Nanobody mutations against 5-formyltetrahydrofolate cyclo-ligase

The target is 5-formyltetrahydrofolate cyclo-ligase from Rhodospirillales: MTADKDSLRSHLRMDRRRAHHFWGGKAALQVQDHVLRHLEKSEDRIVAGYWPIGSEMDPRPLMMTLQDRGEHLALPVVTAIEAPLAFRSFTFADDLQPGLCSTQEPLPGQPFVRPTLLLVPLLGFDKRGFRLGQGGGYYDRTLADLRANGAIQAIGLAYAVQQIDKLPDEAHDQKLDAIVTEEGFIKP

Starting nanobody, numbered sequentially rather than by an antibody scheme: QVQLQESGGGLVQAGGSLRLSCAASGSSGIIDIMGWYRQAPGKEREFVAGIVRDGITNYADSVKGRFTISRDNAKNTVYLQMNSLKPEDTAVYYCAVDVIDDSDPETYDRPEPDYWGQGTQVTVSS

Predicted structure:
């Protein structure tokens, strides 16, 4: 199963790359529209997005629209290898810096915050709400930690081609509450 | 290092047709995606059509039904048949390719095409 997961990741990266090149910027706007149809305006929401790496579905159009309507944003910070992610406050006027895992992170002057909505990048997903990531386990640990300490909504963002019939899953895997692709909003 | 040689551009009247081709050489990896992009004056470069080595194709909405992409894997050559041309199709057309190389795992996840041609001008007069 471990070798199968690595082979699956390579295949899914290739499929995601193809989708990114074919649908990239248009798909990001479609994902934005699908999320916003299912998400009421809230001034109390803290939305943790991500700064896309490689061919990840780009959440930035959605993040910018949420910021423009008054919602608070955050981005993940890697504090230690194999630890849950922390989150710092973010606005699109802010500068970013490289992080421990080649991520882009808010500068240290930005306060740590606890998100109430988490946008989650992924390589693969299934209709049960399981996801396959890069293999570092950061989002599973982060969701487990956040859910232990309060309510949080986790929405995966992906291209439709990243859907698998049934992903291999483990006892520690955390389910997403929704997955959104250019084709629509999926509730597991 | 991949080199791309585009041909087939030119001047054509509205309603006319052109066929672009782009031959790729020098790759040590597998050429997975071959595609066409275009850039009109004062506009950003936009995707037109793409084809993967397995034969799956995709088209921008503005060209669906008028343009057909195909490839010859033995020659590493991609073609774009452009029919029913409109003045808004006027642009520089760029060939682009993606390469998969097992010795470089980053080739599976790069967000931009790996190699670009120099472009060929297509001008559609009214």
């Amino acid at each position: 199963m471990t070798a199968d997961k690595d082979s699956l990741r390579s295949h899914l990266r290739m499929d995601r790359r193809r989708a990114h090149h074919f649908w990239g910027g248009k798909a990001a706007l479609q994902v934005q529209d699908h999320v916003l149809r299912h998400l009421e305006k809230s001034e109390d929401r803290i939305v943790a997005g991500y700064w896309p790496i490689g061919s990840e579905m780009d959440p930035r159009p959605l993040m910018m629209t949420l910021q423009d309507r008054g919602e608070h944003l955050a981005l993940p910070v890697v504090t230690a290898i194999e630890a849950p992610l922390a989150f710092r406050s973010f606005t699109f006027a802010d500068d970013l810096q490289p992080g421990l895992c080649s991520t882009q992170e808010p500068l240290p002057g930005q306060p740590f915050v606890r998100p109430t909505l988490l946008l989650v990048p992924l390589l693969g997903f299934d209709k049960r709400g399981f996801r396959l990531g890069q293999g570092g386990g950061y989002y599973d640990r982060t969701l487990a930690d956040l859910r232990a300490n309060g309510a949080i909504q986790a929405i995966g963002l992906a291209y439709a081609v990243q859907q698998i019939d049934k992903l291999p899953d483990e006892a520690h895997d955390q389910k997403l509450d929704a997955i959104v692709t250019e084709e629509g909003f999926i509730k597991p | 290092q991949v080199q791309l040689q585009e041909s087939g551009g030119g001047l054509v009247q509205a309603g006319g047709s052109l066929r672009l081709s782009c031959a790729a050489s020098g790759s040590s990896g597998i050429i997975d995606i071959m595609g066409w992009y275009r850039q009109a004056p004062g506009k950003e470069r936009e995707f037109v059509a793409g084809i993967v080595r397995d034969g799956i194709t995709n088209y921008a909405d503005s060209v669906k039904g008028r343009f057909t992409i195909s490839r010859d894997n033995a020659k590493n050559t991609v073609y774009l048949q452009m029919n029913s041309l409109k003045p808004e199709d006027t642009a520089v057309y760029y060939c682009a390719v993606d390469v998969i190389d097992d010795s470089d795992p980053e080739t599976y996840d790069r967000p931009e095409p790996d190699y670009w041609g120099q472009g060929t001008q297509v001008t559609v007069s009214s």

All structures and binding outcomes here are computed predictions, not measured results.

Mutant 1. The starting nanobody, the first template, takes serine in place of Asp98 and alanine in place of Glu112, both in CDR3. The calculation strongly disfavors the pair. In the template, Asp98 forms a salt bridge with target Arg17 and a hydrogen bond with target His21, while the Glu112 backbone bonds to that same arginine. The mutant has no reliable pose, perhaps because two negative charges vanish beside a basic patch.

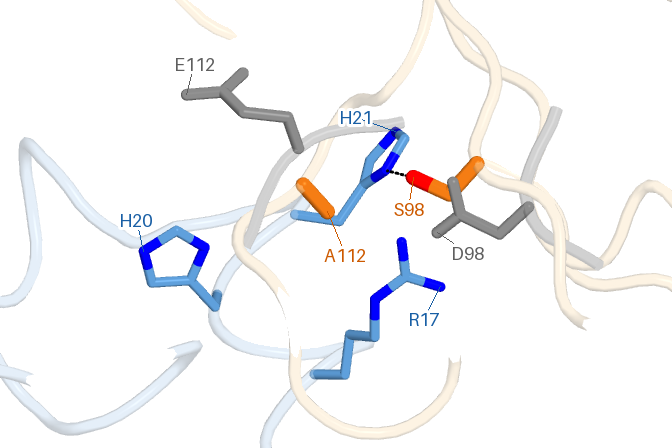
Serine in place of Asp98 and alanine in place of Glu112 near target Arg17, His20 and His21, with old side chains gray, new ones orange and target residues blue. The close-ups each come from a single predicted structure, whose polar contacts are dashed; the text goes by what most predictions agree on, which may be fewer bonds.

Mutant 2. Asparagine goes in place of Asp32 in CDR1, and glycine in place of Pro113 in CDR3. Binding is predicted to suffer greatly, and no convincing complex emerges. Asparagine cannot keep the salt bridge from Asp32 to target Arg18. Pro113 only grazes target His21, but glycine could loosen the loop, so either mutation may be responsible.

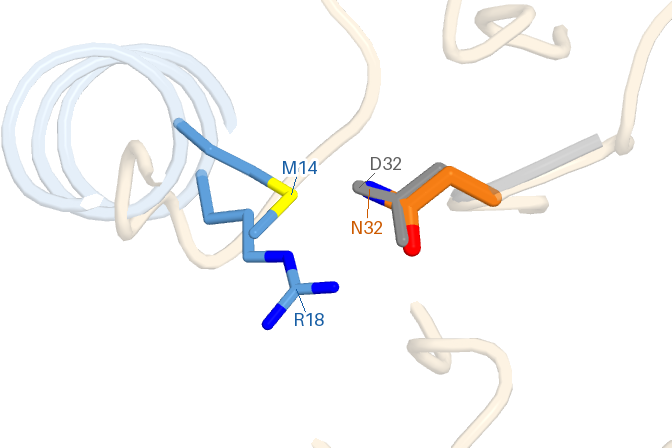
Asparagine in place of Asp32, overlaid on the template pose, with target Met14 and Arg18.

Mutant 3. With isoleucine in place of Val99 in CDR3, predicted binding is essentially unchanged. Valine scarcely reaches target Arg17, whereas isoleucine hydrogen-bonds to it through the backbone. That bond brings no evident advantage, and the template keeps valine.

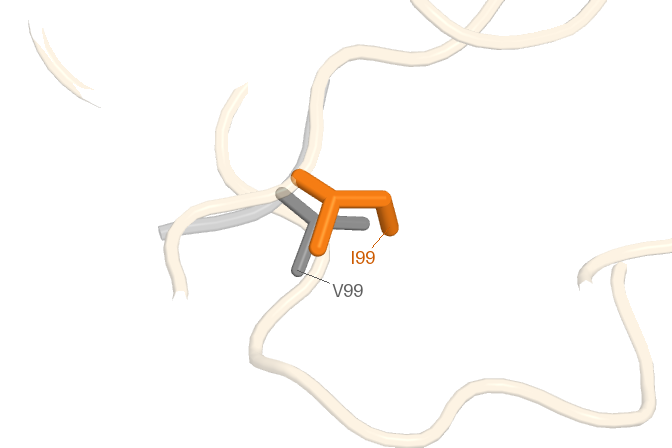
Isoleucine in place of Val99, with no target residue close enough to draw.

Mutant 4. This mutant has tyrosine in place of both Asn58 in CDR2 and Asp98 in CDR3. By the model, it is less likely to bind. Tyr58 still lies against target Phe22 and Trp23 but lacks the hydrogen bond to the Phe22 backbone. Tyr98 keeps a bond to target His21 but gives up the salt bridge to target Arg17. Elsewhere, binder Tyr37 and Val99 gain bonds to His21 and Arg17 respectively, while the backbones of binder Arg110 and Pro111 lose theirs to His21. The gains apparently do not cover the losses.

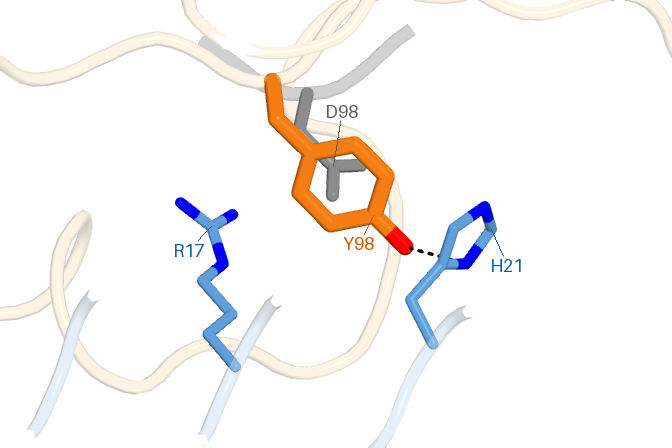
Tyrosine in place of Asp98, beside target Arg17 and His21.

Mutant 5. CDR2 receives serine in place of Gly50 and serine in place of Arg53. The result is heavily disfavored by the calculation, which cannot place the binder with confidence. Arg53 sits near the like charge of target Arg18, so the contacts give no clear reason to miss it. Gly50 just brushes target Phe22 and may have no room for a side chain, though this is not tested alone.

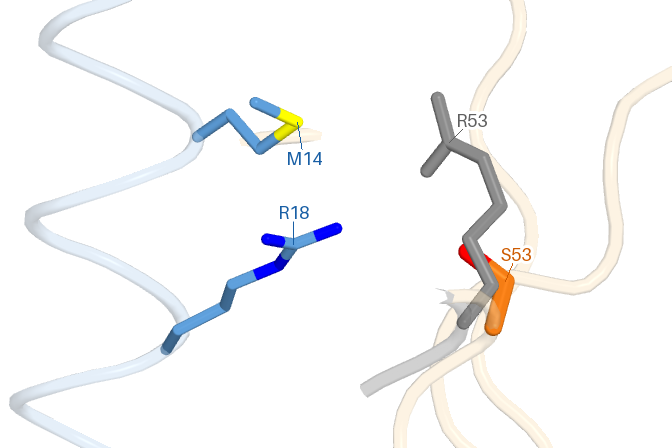
Serine in place of Arg53, with target Met14 and Arg18.

Mutant 6. Proline in place of Asp54 in CDR2 leaves the nanobody about as likely to bind, by the model. The salt bridge to target Arg18 disappears, and proline makes no lasting contact of its own. That bridge therefore seems dispensable, but with nothing gained the template stands.

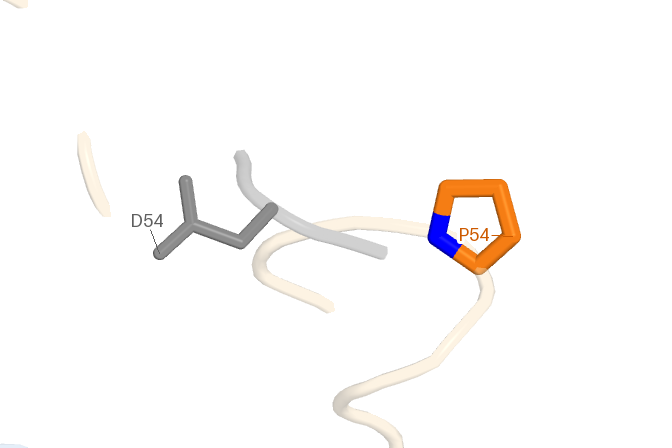
Proline in place of Asp54, with the template overlaid on the mutant pose and no target residue near enough to draw.

Mutant 7. Tryptophan in place of Asp54 is predicted to impair binding severely. No dependable pose is found. Since proline gives up the same bridge to target Arg18 without penalty, the likelier cause is the bulk of the indole ring or its effect on the shape of CDR2.

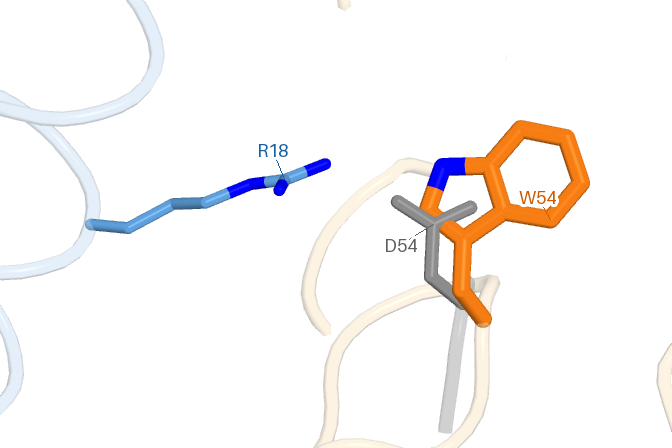
Tryptophan in place of Asp54, overlaid on the template pose beside target Arg18.

Mutant 8. Phenylalanine goes in place of both Asn58 in CDR2 and Val99 in CDR3. The model finds this mutant far less likely to bind and leaves its placement uncertain. A phenyl ring cannot reproduce the hydrogen bond from Asn58 to the backbone of target Phe22. It may also crowd position 99, near target Arg17, where the smaller isoleucine is tolerated.

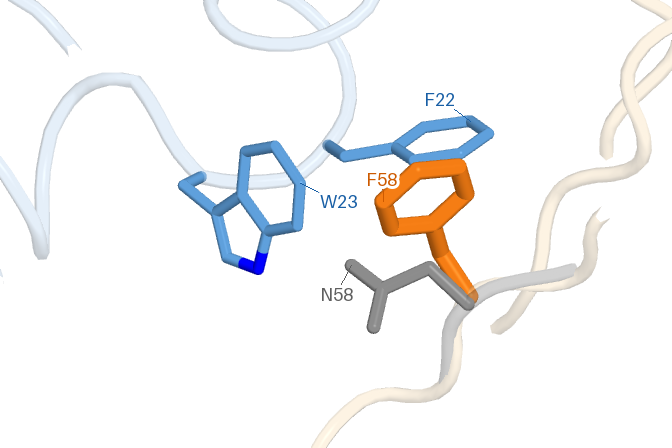
Phenylalanine in place of Asn58, overlaid on the template pose, with target Phe22 and Trp23.

Mutant 9. Asparagine in place of Glu112 in CDR3 is disfavored by the calculation. The backbone hydrogen bond to target Arg17 is lost, leaving only glancing contact with it and with target His21, although binder Ile33 now rests against His21. Because the lost bond belongs to the main chain, glutamate probably helps indirectly, through its charge or by positioning the loop.

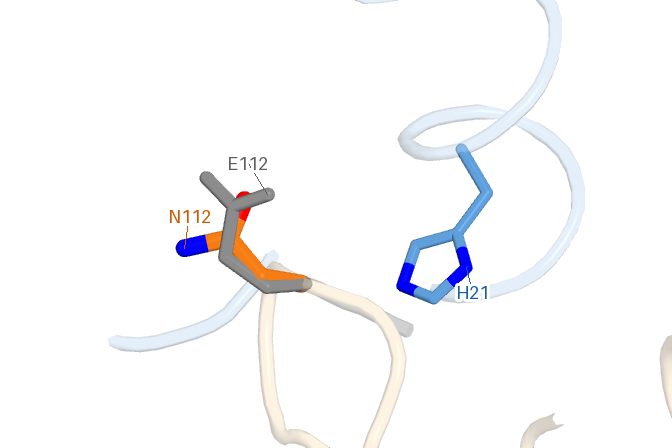
Asparagine in place of Glu112, near target His21.

Mutant 10. The binder takes glutamine in place of Asn58 and glutamine in place of Glu112. Together they are predicted to impair binding. Gln58 stays against target Phe22 and Trp23 but misses the Phe22 backbone bond, perhaps because its amide reaches one carbon too far. Gln112 loses the backbone bond to target Arg17, and binder Pro111 loses its bond to target His21.

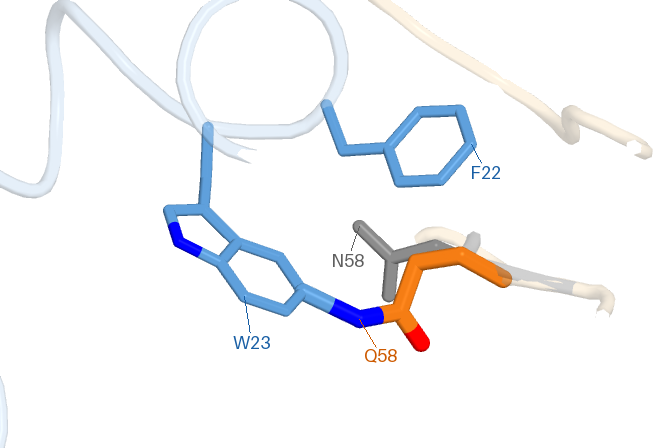
Glutamine in place of Asn58, with target Phe22 and Trp23.

Mutant 11. CDR3 carries glutamine in place of Asp98 and tyrosine in place of Thr107. Binding becomes much less likely, by the model, with no trustworthy pose. Both original residues engage target Arg17, Asp98 by a salt bridge and Thr107 through its backbone. The lost charge is a plausible cause, but the added ring could also disturb the loop.

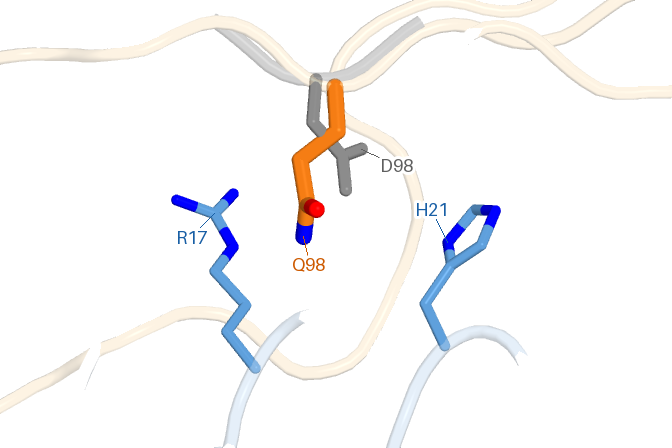
Glutamine in place of Asp98, with target Arg17 and His21.

Mutant 12. Tryptophan in place of Arg110 in CDR3 is strongly disfavored by the calculation. In the template, the Arg110 backbone hydrogen-bonds to target Arg17 and His21, whereas the mutant cannot be placed reliably. Main-chain contacts alone do not explain this, though a rigid ring may not fit the loop shape that presents them.

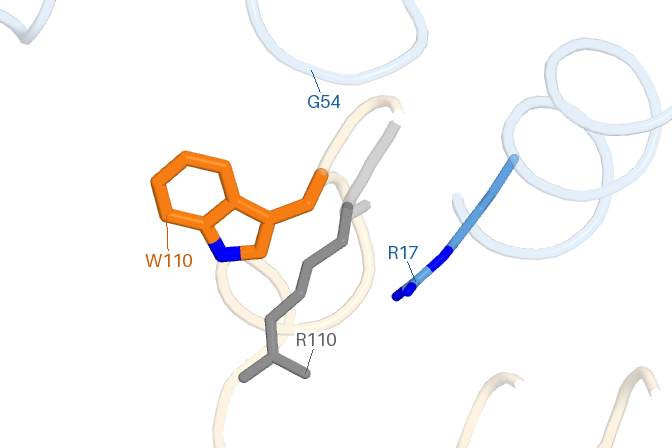
Tryptophan in place of Arg110, with target Arg17 and Gly54.

Mutant 13. Lysine in place of Tyr108 and leucine in place of Arg110, both in CDR3, are predicted to impair binding sharply. In the template Tyr108 leans on target Arg13, and the Arg110 backbone holds target Arg17 and His21. The mutant yields no credible complex. Lysine may be repelled by the target arginines, or leucine may upset the loop, as suspected for tryptophan.

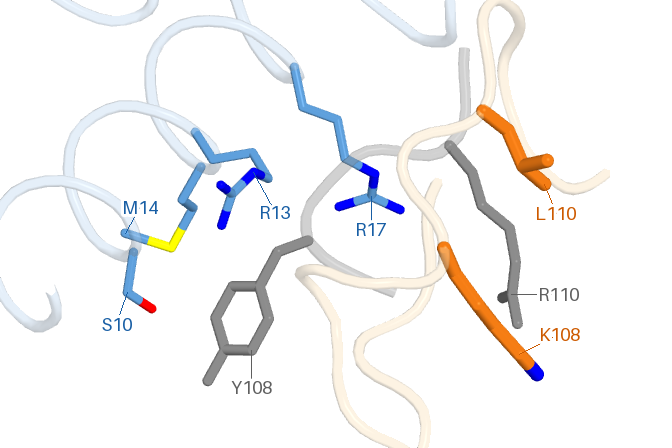
Leucine in place of Arg110 and lysine in place of Tyr108, with target Ser10, Arg13, Met14 and Arg17.

Mutant 14. Threonine in place of Val52 in CDR2 is favored by the calculation. Valine rests against target Arg18, while threonine contacts both that residue and target Phe22, and binder Ile33 gains contact with target His21. Threonine keeps the branched shape of valine, and its hydroxyl shows no new hydrogen bond to the target, so a closer fit is the likely benefit. This mutant becomes the template.

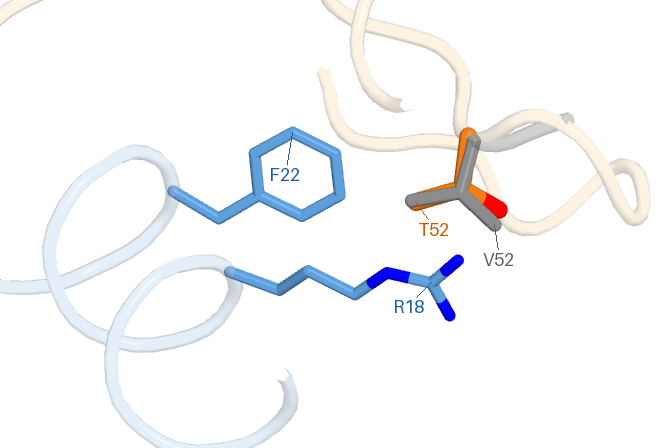
Threonine in place of Val52, with target Arg18 and Phe22.

Mutant 15. The Thr52 template takes isoleucine in place of Arg53 in CDR2 and asparagine in place of Tyr108 in CDR3. The pair is predicted to improve binding. Position 53 hardly meets target Arg18 before or after. Asn108 gives up the contact tyrosine makes with target Arg13 and only skims target Arg17. Binder Asp109 gains contact with target Gly54, while binder Ile33 leaves target His21. Removing a positive charge near a basic surface may help, as may a resettled CDR3, but neither mutation can be credited alone. Both join the template.

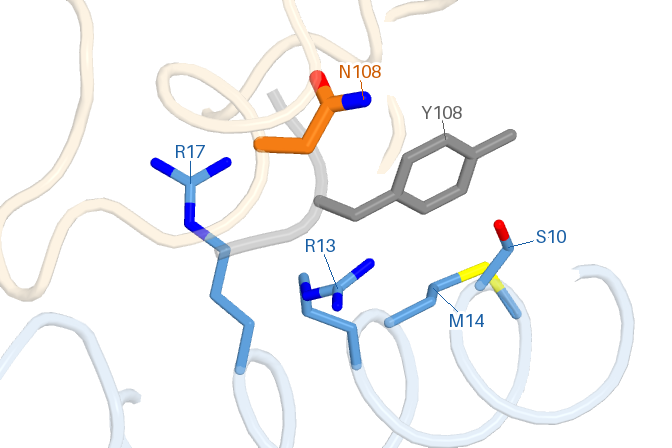
Asparagine in place of Tyr108, with target Ser10, Arg13, Met14 and Arg17.

Mutant 16. Alanine in place of Pro111 in CDR3 makes little difference to predicted binding. Alanine keeps both the backbone bond to target His21 and the contact with target Gly54, suggesting that the proline ring is not essential. Binder Pro113 settles against His21, while binder Ile100 and Asp109 lose contact with target Met14 and Gly54 respectively. The template retains proline.

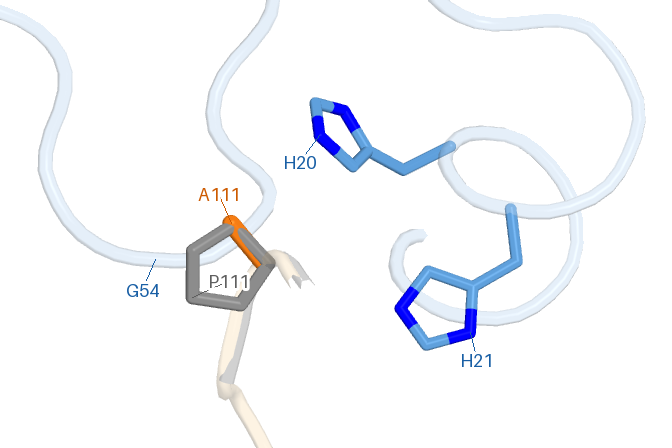
Alanine in place of Pro111, with target His20, His21 and Gly54.

The best design overall is mutant 15, carrying Thr52, Ile53 and Asn108: QVQLQESGGGLVQAGGSLRLSCAASGSSGIIDIMGWYRQAPGKEREFVAGITIDGITNYADSVKGRFTISRDNAKNTVYLQMNSLKPEDTAVYYCAVDVIDDSDPETNDRPEPDYWGQGTQVTVSS

By the model it is far more likely to bind than the starting nanobody, although confidence in its predicted interface is only moderate.

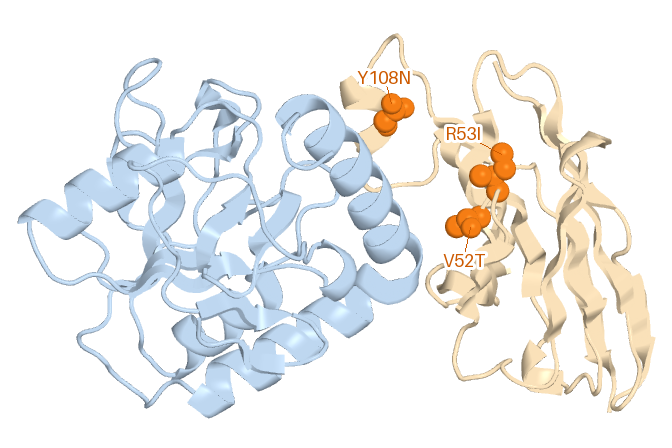
The whole final complex, with the target pale blue, the binder pale orange and side chains that differ from the start as orange spheres.

Against this target, the predictions favor a binder that meets basic helical residues with acidic side chains. Binder Asp98 and Asp114 pair with target Arg17, Asp32 with target Arg18, Asp61 with target Lys26, and Asp109 with target Arg16. Asp109 also hydrogen-bonds to target Ser55 in a neighboring loop. The backbone of binder residues 110 to 112 engages target Arg17 and His21, and single mutations support keeping Arg110 and Glu112, while position 111 accepts alanine. The case for Asp32 and Asp98 rests on their contacts and on double mutants.

Around target Phe22, the favored design offers hydrophobic Ile33 and Phe47, a compact threonine at 52, and a short amide at 58 that reaches the target backbone. Binder Ile100 covers target Met14, and uncharged Ile53 and Asn108 are favored as a pair. The predictions argue against stripping acidic residues from CDR3 and against adding large rings at the sites tried: every mutant that introduces an aromatic residue is disfavored, although only tryptophan at 54 and at 110 is tested alone. Not every salt bridge appears necessary, since Asp54 can give way to proline with little predicted change.